Side-chain swaps in a minibinder against an actinomycete ester cyclase

The binder covers a surface of the Actinomycetes ester cyclase where strands, helices and loops come together. The strands present tryptophans and valines among small polar serine and threonine side chains, the helices add leucines and alanines, and the loops supply several phenylalanines. Charged groups are sparse.

Target sequence: MPQESELKTRVRQVWHAVWDDGDVDALDSLLADDFERTAHGSTHPLSAAEFKDAVRTTREAFPDLTTTVEDLIEQDGHLAIYWSSTGTHRNEFFGVPATNRQVNTYGSNFCTFTDGRLSKERVTWDPRQLLTALGITSLGDD

The starting design is a helical minibinder of 66 residues: SDDDEDKARFADIAVEAGFIFPPTGDPSVFTIVLEFLEKSKRLKKYLPEFKEILRKEPQVRYLVDN

Folding the sequences together gives this model.
Amino acid sequence: MPQESELKTRVRQVWHAVWDDGDVDALDSLLADDFERTAHGSTHPLSAAEFKDAVRTTREAFPDLTTTVEDLIEQDGHLAIYWSSTGTHRNEFFGVPATNRQVNTYGSNFCTFTDGRLSKERVTWDPRQLLTALGITSLGDD
Amino acid sequence: SDDDEDKARFADIAVEAGFIFPPTGDPSVFTIVLEFLEKSKRLKKYLPEFKEILRKEPQVRYLVDN
Repeated sequence: MPQESELKTRVRQVWHAVWDDGDVDALDSLLADDFERTAHGSTHPLSAAEFKDAVRTTREAFPDLTTTVEDLIEQDGHLAIYWSSTGTHRNEFFGVPATNRQVNTYGSNFCTFTDGRLSKERVTWDPRQLLTALGITSLGDD
Repeated sequence: SDDDEDKARFADIAVEAGFIFPPTGDPSVFTIVLEFLEKSKRLKKYLPEFKEILRKEPQVRYLVDN
């Protein structure tokens, strides 16, 4: 159906504009006025403005940030996005001077559309990169 | 040196947590790091610095404001 293809196409275009090109205002064509972005189980959702700021901060620190939409599944006003992201830590980020490390993450977004606008986005992510950095398999009393 | 390795490990943890937060929108990633730093014998010394970093970020400062 053209509608399914059009929604997926629009989401891919906005996702790319926001994450890869830094055009965070491209979200304005997609987001509902009451848009909320949450992790699964979180009680503190991000607003559109907060999300835009987070994207800007990330792209300043990782100027080569790229995000890949690996899969996109749509049914009945819902959209599931499986994504991965990579970037190289070239500038200060969360108080940490540039490390020149490449970082990778991936996760899934479950999106609810209301009246053609994205109203809720729930996110599940893979913690393996963080757990590795925390040294879960090598923790001792060092 | 061990101190250099500890600084690098803290930097890795902070960078990974910060990189995960925007694409996920999950502030609990910082709660996980805070708990880890509190319990870590070697990295606990970075807890005040990490709390200050979070306090400066409007989206997550509530995690460290009482």

Its first helix makes most of the contacts, with support from the second and third helices and the loops. All structures and binding effects described here are predicted by computation, not measured in a laboratory. Each candidate carries one or two swaps in the binder and is compared with the running best from which it is made, initially the starting design.

1. Methionine in place of Asp12, with asparagine in place of Leu54, is predicted to impair binding severely. In the starting design, Asp12 on the first helix forms a salt bridge with target Arg101, while Leu54 on the third only grazes target Phe94. Methionine cannot preserve the charge pair, which may contribute, but the candidate has no reliable bound arrangement and neither swap can be blamed alone.

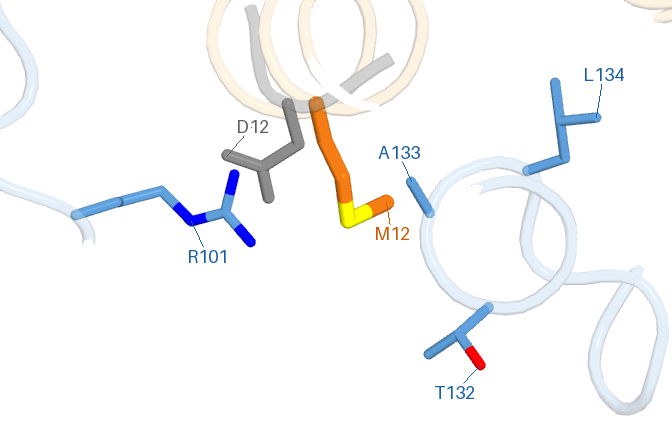
Methionine in place of Asp12, overlaid on the earlier pose near target Arg101, Ala133 and Leu134, with the old side chain gray, the new one orange and target residues blue. In every panel, a dashed line is a polar contact in that particular model; only those that persist from model to model count as bonds in the text.

2. Tyrosine in place of Phe21 and glutamine in place of Pro22 are together predicted to improve binding. On the first helix, the ring at position 21 exchanges target Leu46 for target Phe94. Glutamine keeps proline's contact with target Ala54 and reaches target Phe93 and Phe94, although the backbone hydrogen bond to target Arg37 is lost. Elsewhere, binder Gln59 gains a hydrogen bond to target Glu50, while contacts with target Val103 and His44 lapse. Better coverage of the phenylalanine loop may explain the gain, and both swaps enter the running best.

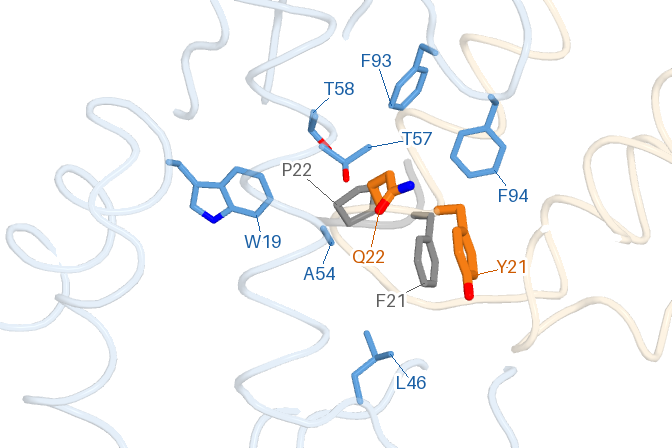
Tyrosine in place of Phe21 and glutamine in place of Pro22, with target Leu46, Ala54, Phe93 and Phe94.

3. Valine in place of Ala11, combined with methionine in place of Ile20, is strongly disfavored by the calculation. Both sites lie on the first helix, where Ala11 brushes target Val96 and Thr99, and Ile20 rests against target Trp125 and Leu130. The candidate cannot be placed on the target with confidence, so contacts do not reveal which swap is responsible.

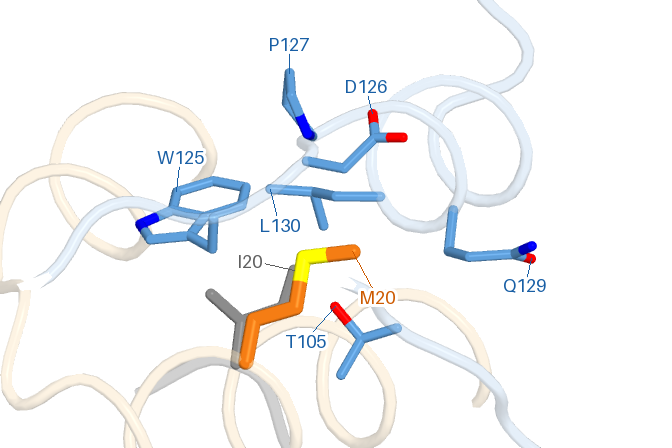
Methionine in place of Ile20, with target Thr105, Trp125 and Leu130.

4. With tyrosine in place of both Thr24 and Glu57, binding is predicted to diminish sharply. Thr24, on the first helix, fits against target Trp83, Val123 and Trp125; tyrosine loses Trp125, and neighboring binder Pro23 loses Trp83. The loop tyrosine at position 57 still touches target Phe94, but binder Gln59 no longer bonds to target Glu50. A large ring at position 24 may disturb the fit against the strands, though the paired swaps leave this uncertain.

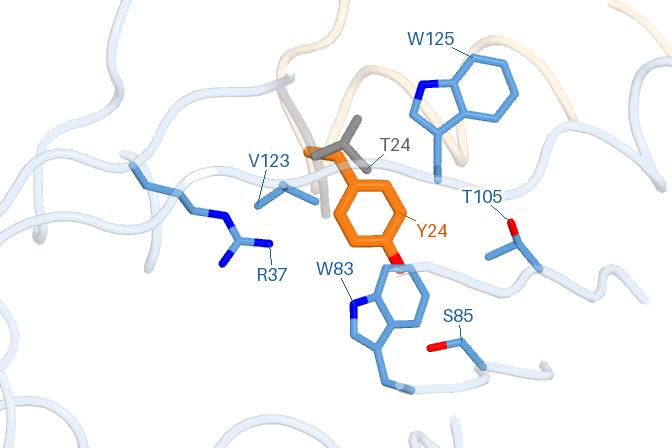
Tyrosine in place of Thr24, with target Trp83, Val123 and Trp125.

5. Tyrosine in place of Phe19 is predicted to impair binding. This first-helix phenylalanine occupies a pocket whose lining includes target Thr58, Phe62, Leu65, Val103 and Thr105. Tyrosine adds a hydrogen bond to target Ser85 but gives up packing against target Thr86 and Asn104, and binder Pro23 and Thr24 both lose target Trp83. Accommodating the hydroxyl apparently costs more than its hydrogen bond returns.

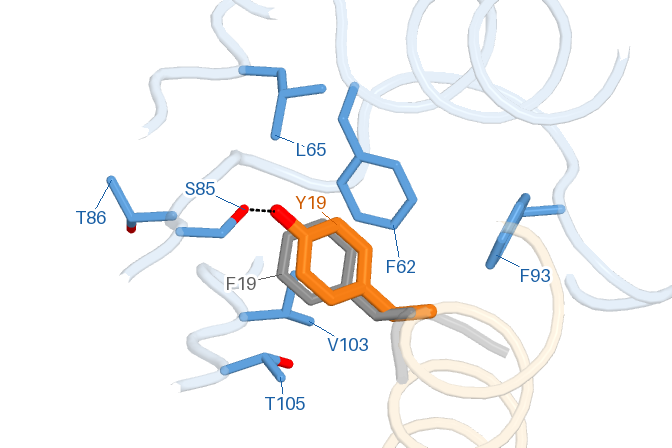
Tyrosine in place of Phe19, with target Phe62, Leu65, Ser85 and Val103.

6. The candidate with valine in place of Ile20 and glutamate in place of Tyr21 is heavily disfavored by the calculation. The original side chains meet target Trp125 and Leu130, and target Phe94, respectively. Shortening one and making the other an acid plausibly weakens hydrophobic packing, but no dependable complex emerges to confirm this.

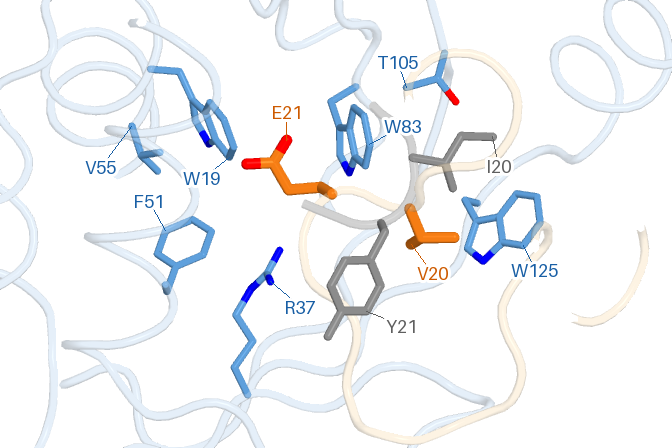
Valine in place of Ile20 and glutamate in place of Tyr21, overlaid on the earlier pose near target Trp19, Arg37, Trp83 and Trp125.

7. Glycine in place of Ala14, together with proline in place of Phe36, is predicted to diminish binding greatly. Ala14 on the first helix scarcely reaches target Val96, whereas Phe36 on the second lies against target Leu134. The candidate's position on the target is unresolved. Both swaps could destabilize the binder's helices, since glycine adds flexibility and proline lacks the backbone hydrogen needed for helical bonding.

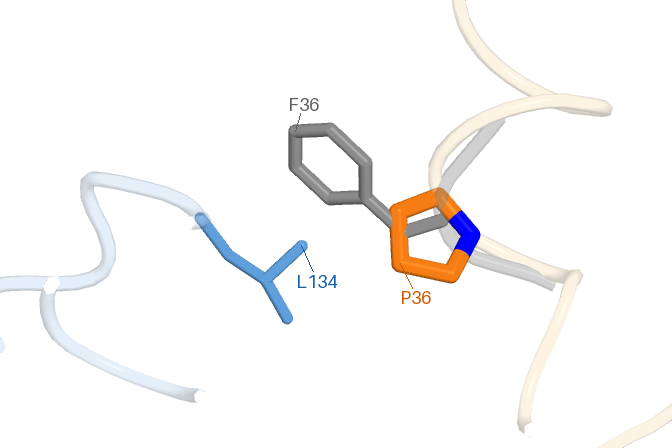
Proline in place of Phe36, overlaid on the earlier pose beside target Leu134.

8. Valine in place of Gly18 is strongly disfavored by the calculation. Glycine on the first helix makes only glancing contact with target Phe93 and Phe94, and valine packs against both. However, binder Val15 shifts from target Val96 toward Arg101 and Val103, binder Phe19 loses target Thr58, and binder Pro23 loses target Trp83. The added side chain seems to act as a wedge, gaining local contact while unseating the helix.

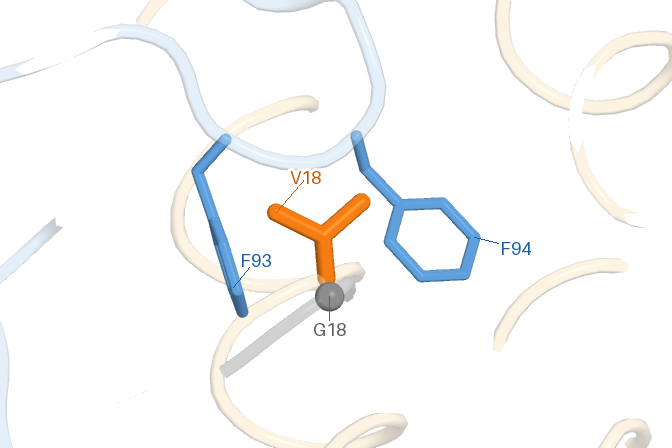
Valine in place of Gly18, with target Phe93 and Phe94.

9. Isoleucine in place of Phe36 is predicted to diminish binding. It retains target Leu134 and adds target Ile136, yet packing is lost elsewhere, including that of binder Glu16 on target Ala133 and binder Val29 on target Leu130. The branched side chain may alter how the first two helices sit together on the target.

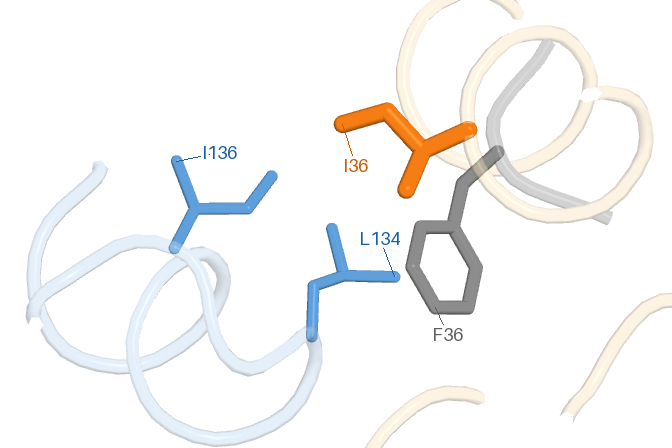
Isoleucine in place of Phe36, with target Leu134 and Ile136.

10. Glutamate in place of Gln59 leaves predicted binding essentially unchanged. This loop residue trades a hydrogen bond to target Glu50 for one to target His44, while bringing its negative charge close to Glu50. The effects may cancel, and the swap is not kept.

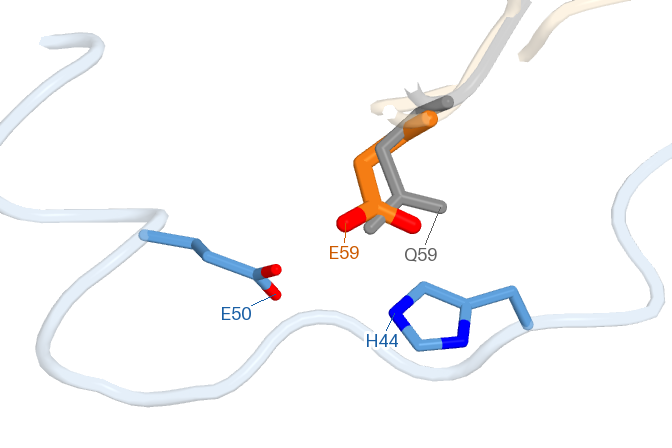
Glutamate in place of Gln59, with target His44 and Glu50.

11. Tyrosine in place of Glu16 is disfavored by the calculation. In the running best, this first-helix glutamate lies against target Gln129, Leu130 and Ala133. Tyrosine exchanges Leu130 for target Val103 and forms a hydrogen bond to the backbone of target Asn104. Its bulk may be the difficulty, since binder Phe19 loses target Thr86 and binder Gln22 loses target Ala54 and Phe94.

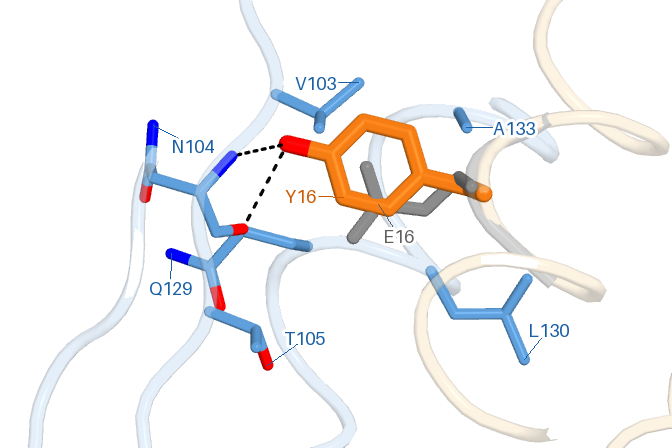
Tyrosine in place of Glu16, with target Val103, Asn104, Gln129 and Ala133.

12. Glutamine in place of Glu16 is predicted to boost binding. Like tyrosine, it bonds to the backbone of target Asn104 and stays against target Gln129 and Ala133, but it sacrifices no contacts elsewhere. The likely advantage is a neutral hydrogen-bond donor that occupies about the same space as glutamate. This candidate becomes the running best.

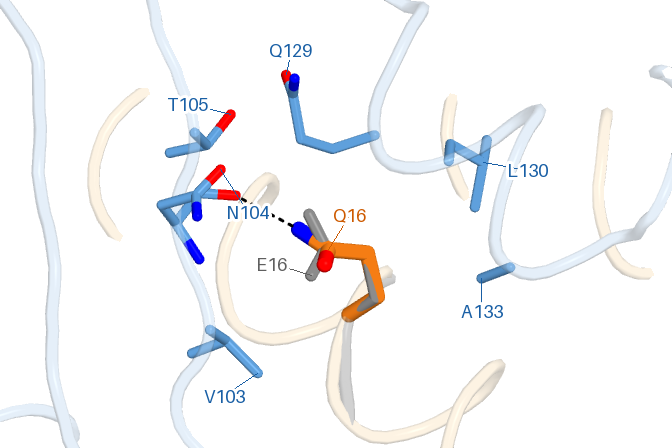
Glutamine in place of Glu16, with target Asn104, Gln129 and Ala133.

13. Aspartate in place of Pro23 is predicted to impair binding. The first-helix proline nestles against target Trp19 and Trp83, with its backbone bonded to target Arg37. Aspartate keeps that bond and the Trp83 contact, touches target Thr105 and bonds to target Ser85, but loses Trp19. A short carboxylate in these aromatic surroundings probably pays too much for shedding its water.

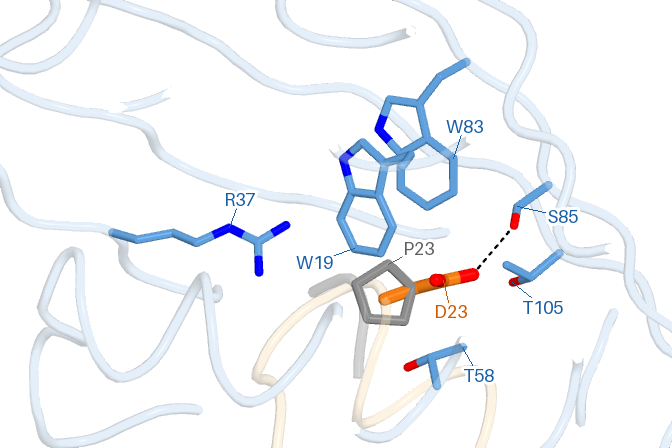
Aspartate in place of Pro23, with target Trp19, Arg37, Trp83 and Ser85.

14. With phenylalanine in place of Tyr62, the calculation shows little change. The binder's loop tyrosine touches target His44 in this comparison, whereas phenylalanine finds no lasting partner. That contact comes and goes between models and appears to matter little. Tyrosine stays.

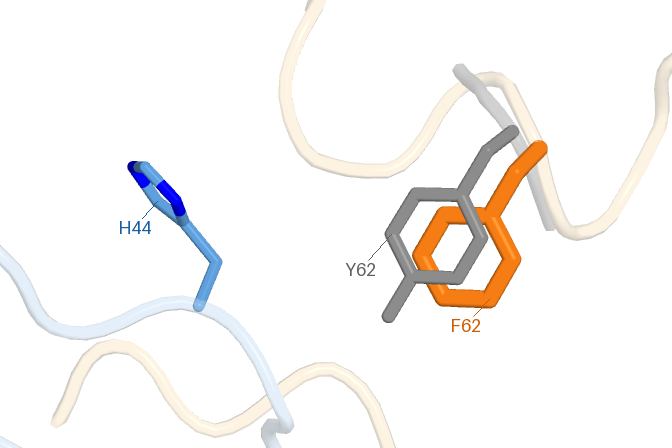
Phenylalanine in place of binder Tyr62, with target His44.

15. Lysine in place of Pro23 is favored by the calculation. It preserves the packing against target Trp19 and Trp83 and the backbone bond to target Arg37, while adding packing against target Ser85 and hydrogen bonds to target Thr67 and Ser85. Binder Gln22 also reaches target Thr57, and binder Arg9 bonds to the backbone of target Leu134. Unlike aspartate, lysine has a long hydrocarbon stem, which plausibly suits the tryptophans. The swap joins the running best.

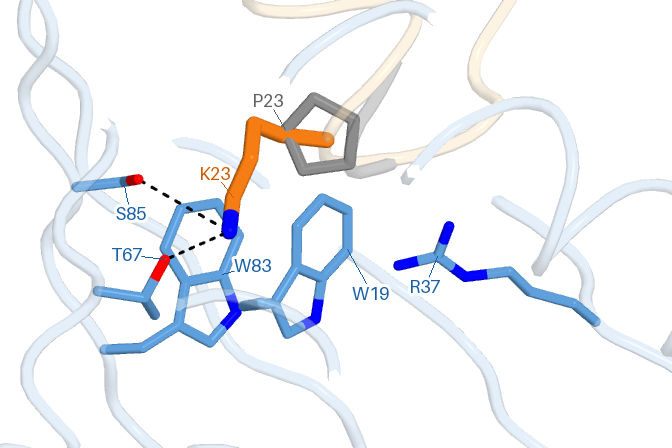
Lysine in place of Pro23, with target Trp19, Thr67, Trp83 and Ser85.

16. Isoleucine in place of Phe19, paired with tryptophan in place of Thr24, is predicted to impair binding severely. Isoleucine touches target Phe93 but leaves much of the pocket, including target Thr58, Leu65 and Ser85. Tryptophan spreads across the strands and bonds to the backbone of target Thr124, while binder Gln16 loses its bond to target Asn104. An underfilled pocket, crowding at position 24, or both could be responsible.

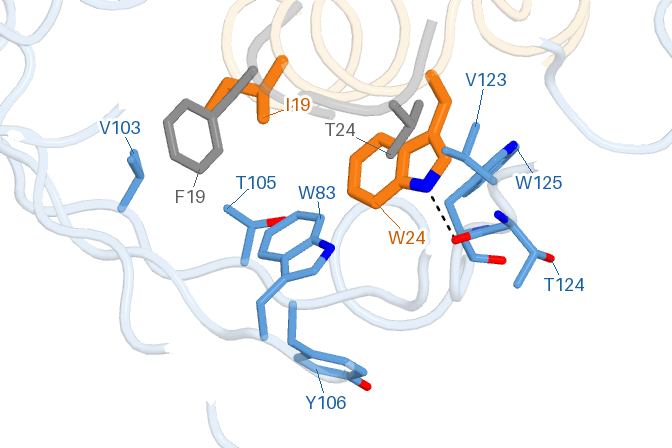
Isoleucine in place of Phe19 and tryptophan in place of Thr24, with target Trp83, Val103, Thr124 and Trp125.

17. Leucine in place of Lys23 makes no appreciable difference to predicted binding. It keeps the packing against target Trp19, Trp83 and Ser85 and the backbone bond to target Arg37, without lysine's side-chain hydrogen bonds. This suggests that filling the space with hydrocarbon matters more than those bonds or the positive charge. Lysine is retained.

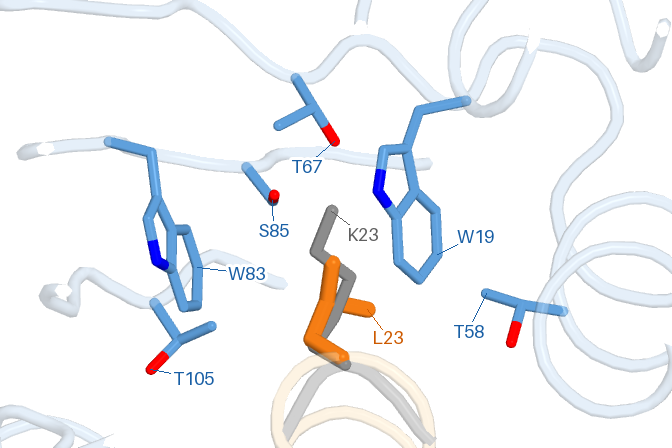
Leucine in place of Lys23, with target Trp19, Thr67, Trp83 and Ser85.

18. Arginine in place of Glu57, along with phenylalanine in place of Tyr62, is about neutral in the calculation. Binder position 57 rests on target Phe94 with either charge, which suggests a contact through the side chain's carbon atoms. The new phenylalanine touches target His44, and binder Gln22 loses target Thr57. Neither swap is carried forward.

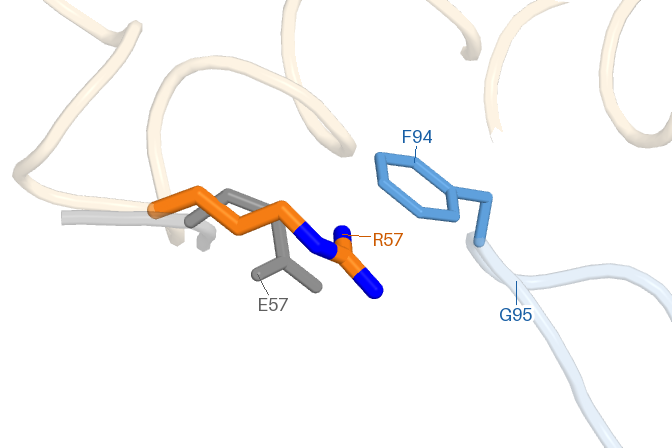
Arginine in place of Glu57, with target Phe94 and Gly95.

The best design overall is candidate 15: SDDDEDKARFADIAVQAGFIYQKTGDPSVFTIVLEFLEKSKRLKKYLPEFKEILRKEPQVRYLVDN

It carries glutamine in place of Glu16, tyrosine in place of Phe21, glutamine in place of Pro22 and lysine in place of Pro23, all on the first helix. Together these swaps are predicted to improve binding greatly over the starting design, and the interface is modelled with confidence.

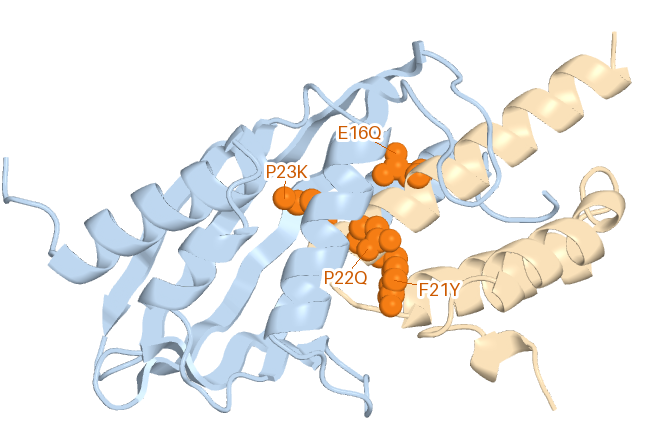
The final complex, with the target pale blue, the binder pale orange and the side chains that differ from the start as orange spheres.

Against this target, the predictions favor a closely seated first helix. Binder position 19 suits phenylalanine, which fills the pocket around target Phe62, Leu65 and Val103. Position 16 suits a modest, neutral donor to the backbone of target Asn104. Position 23 suits lysine or leucine, whose hydrocarbon lies against target Trp19 and Trp83. Binder Tyr21 and Gln22 are favored as a pair, with the glutamine covering target Phe93 and Phe94 in the final model. The favored design also keeps the small Gly18 and Thr24, along with Ile20 against target Trp125, Phe36 against target Leu134 and Asp12 paired with target Arg101, although the evidence at positions 12, 20 and 24 comes only from double swaps. Binder loop positions 57, 59 and 62 appear more tolerant.

The predictions disfavor added bulk at binder position 18, tyrosine at 16 or 19, aspartate at 23 and isoleucine at 36. Less certainly, they disfavor large rings at 24 and helix-breaking residues at 14 and 36. On this surface, a new hydrogen bond or contact is expected to help chiefly when the surrounding packing survives.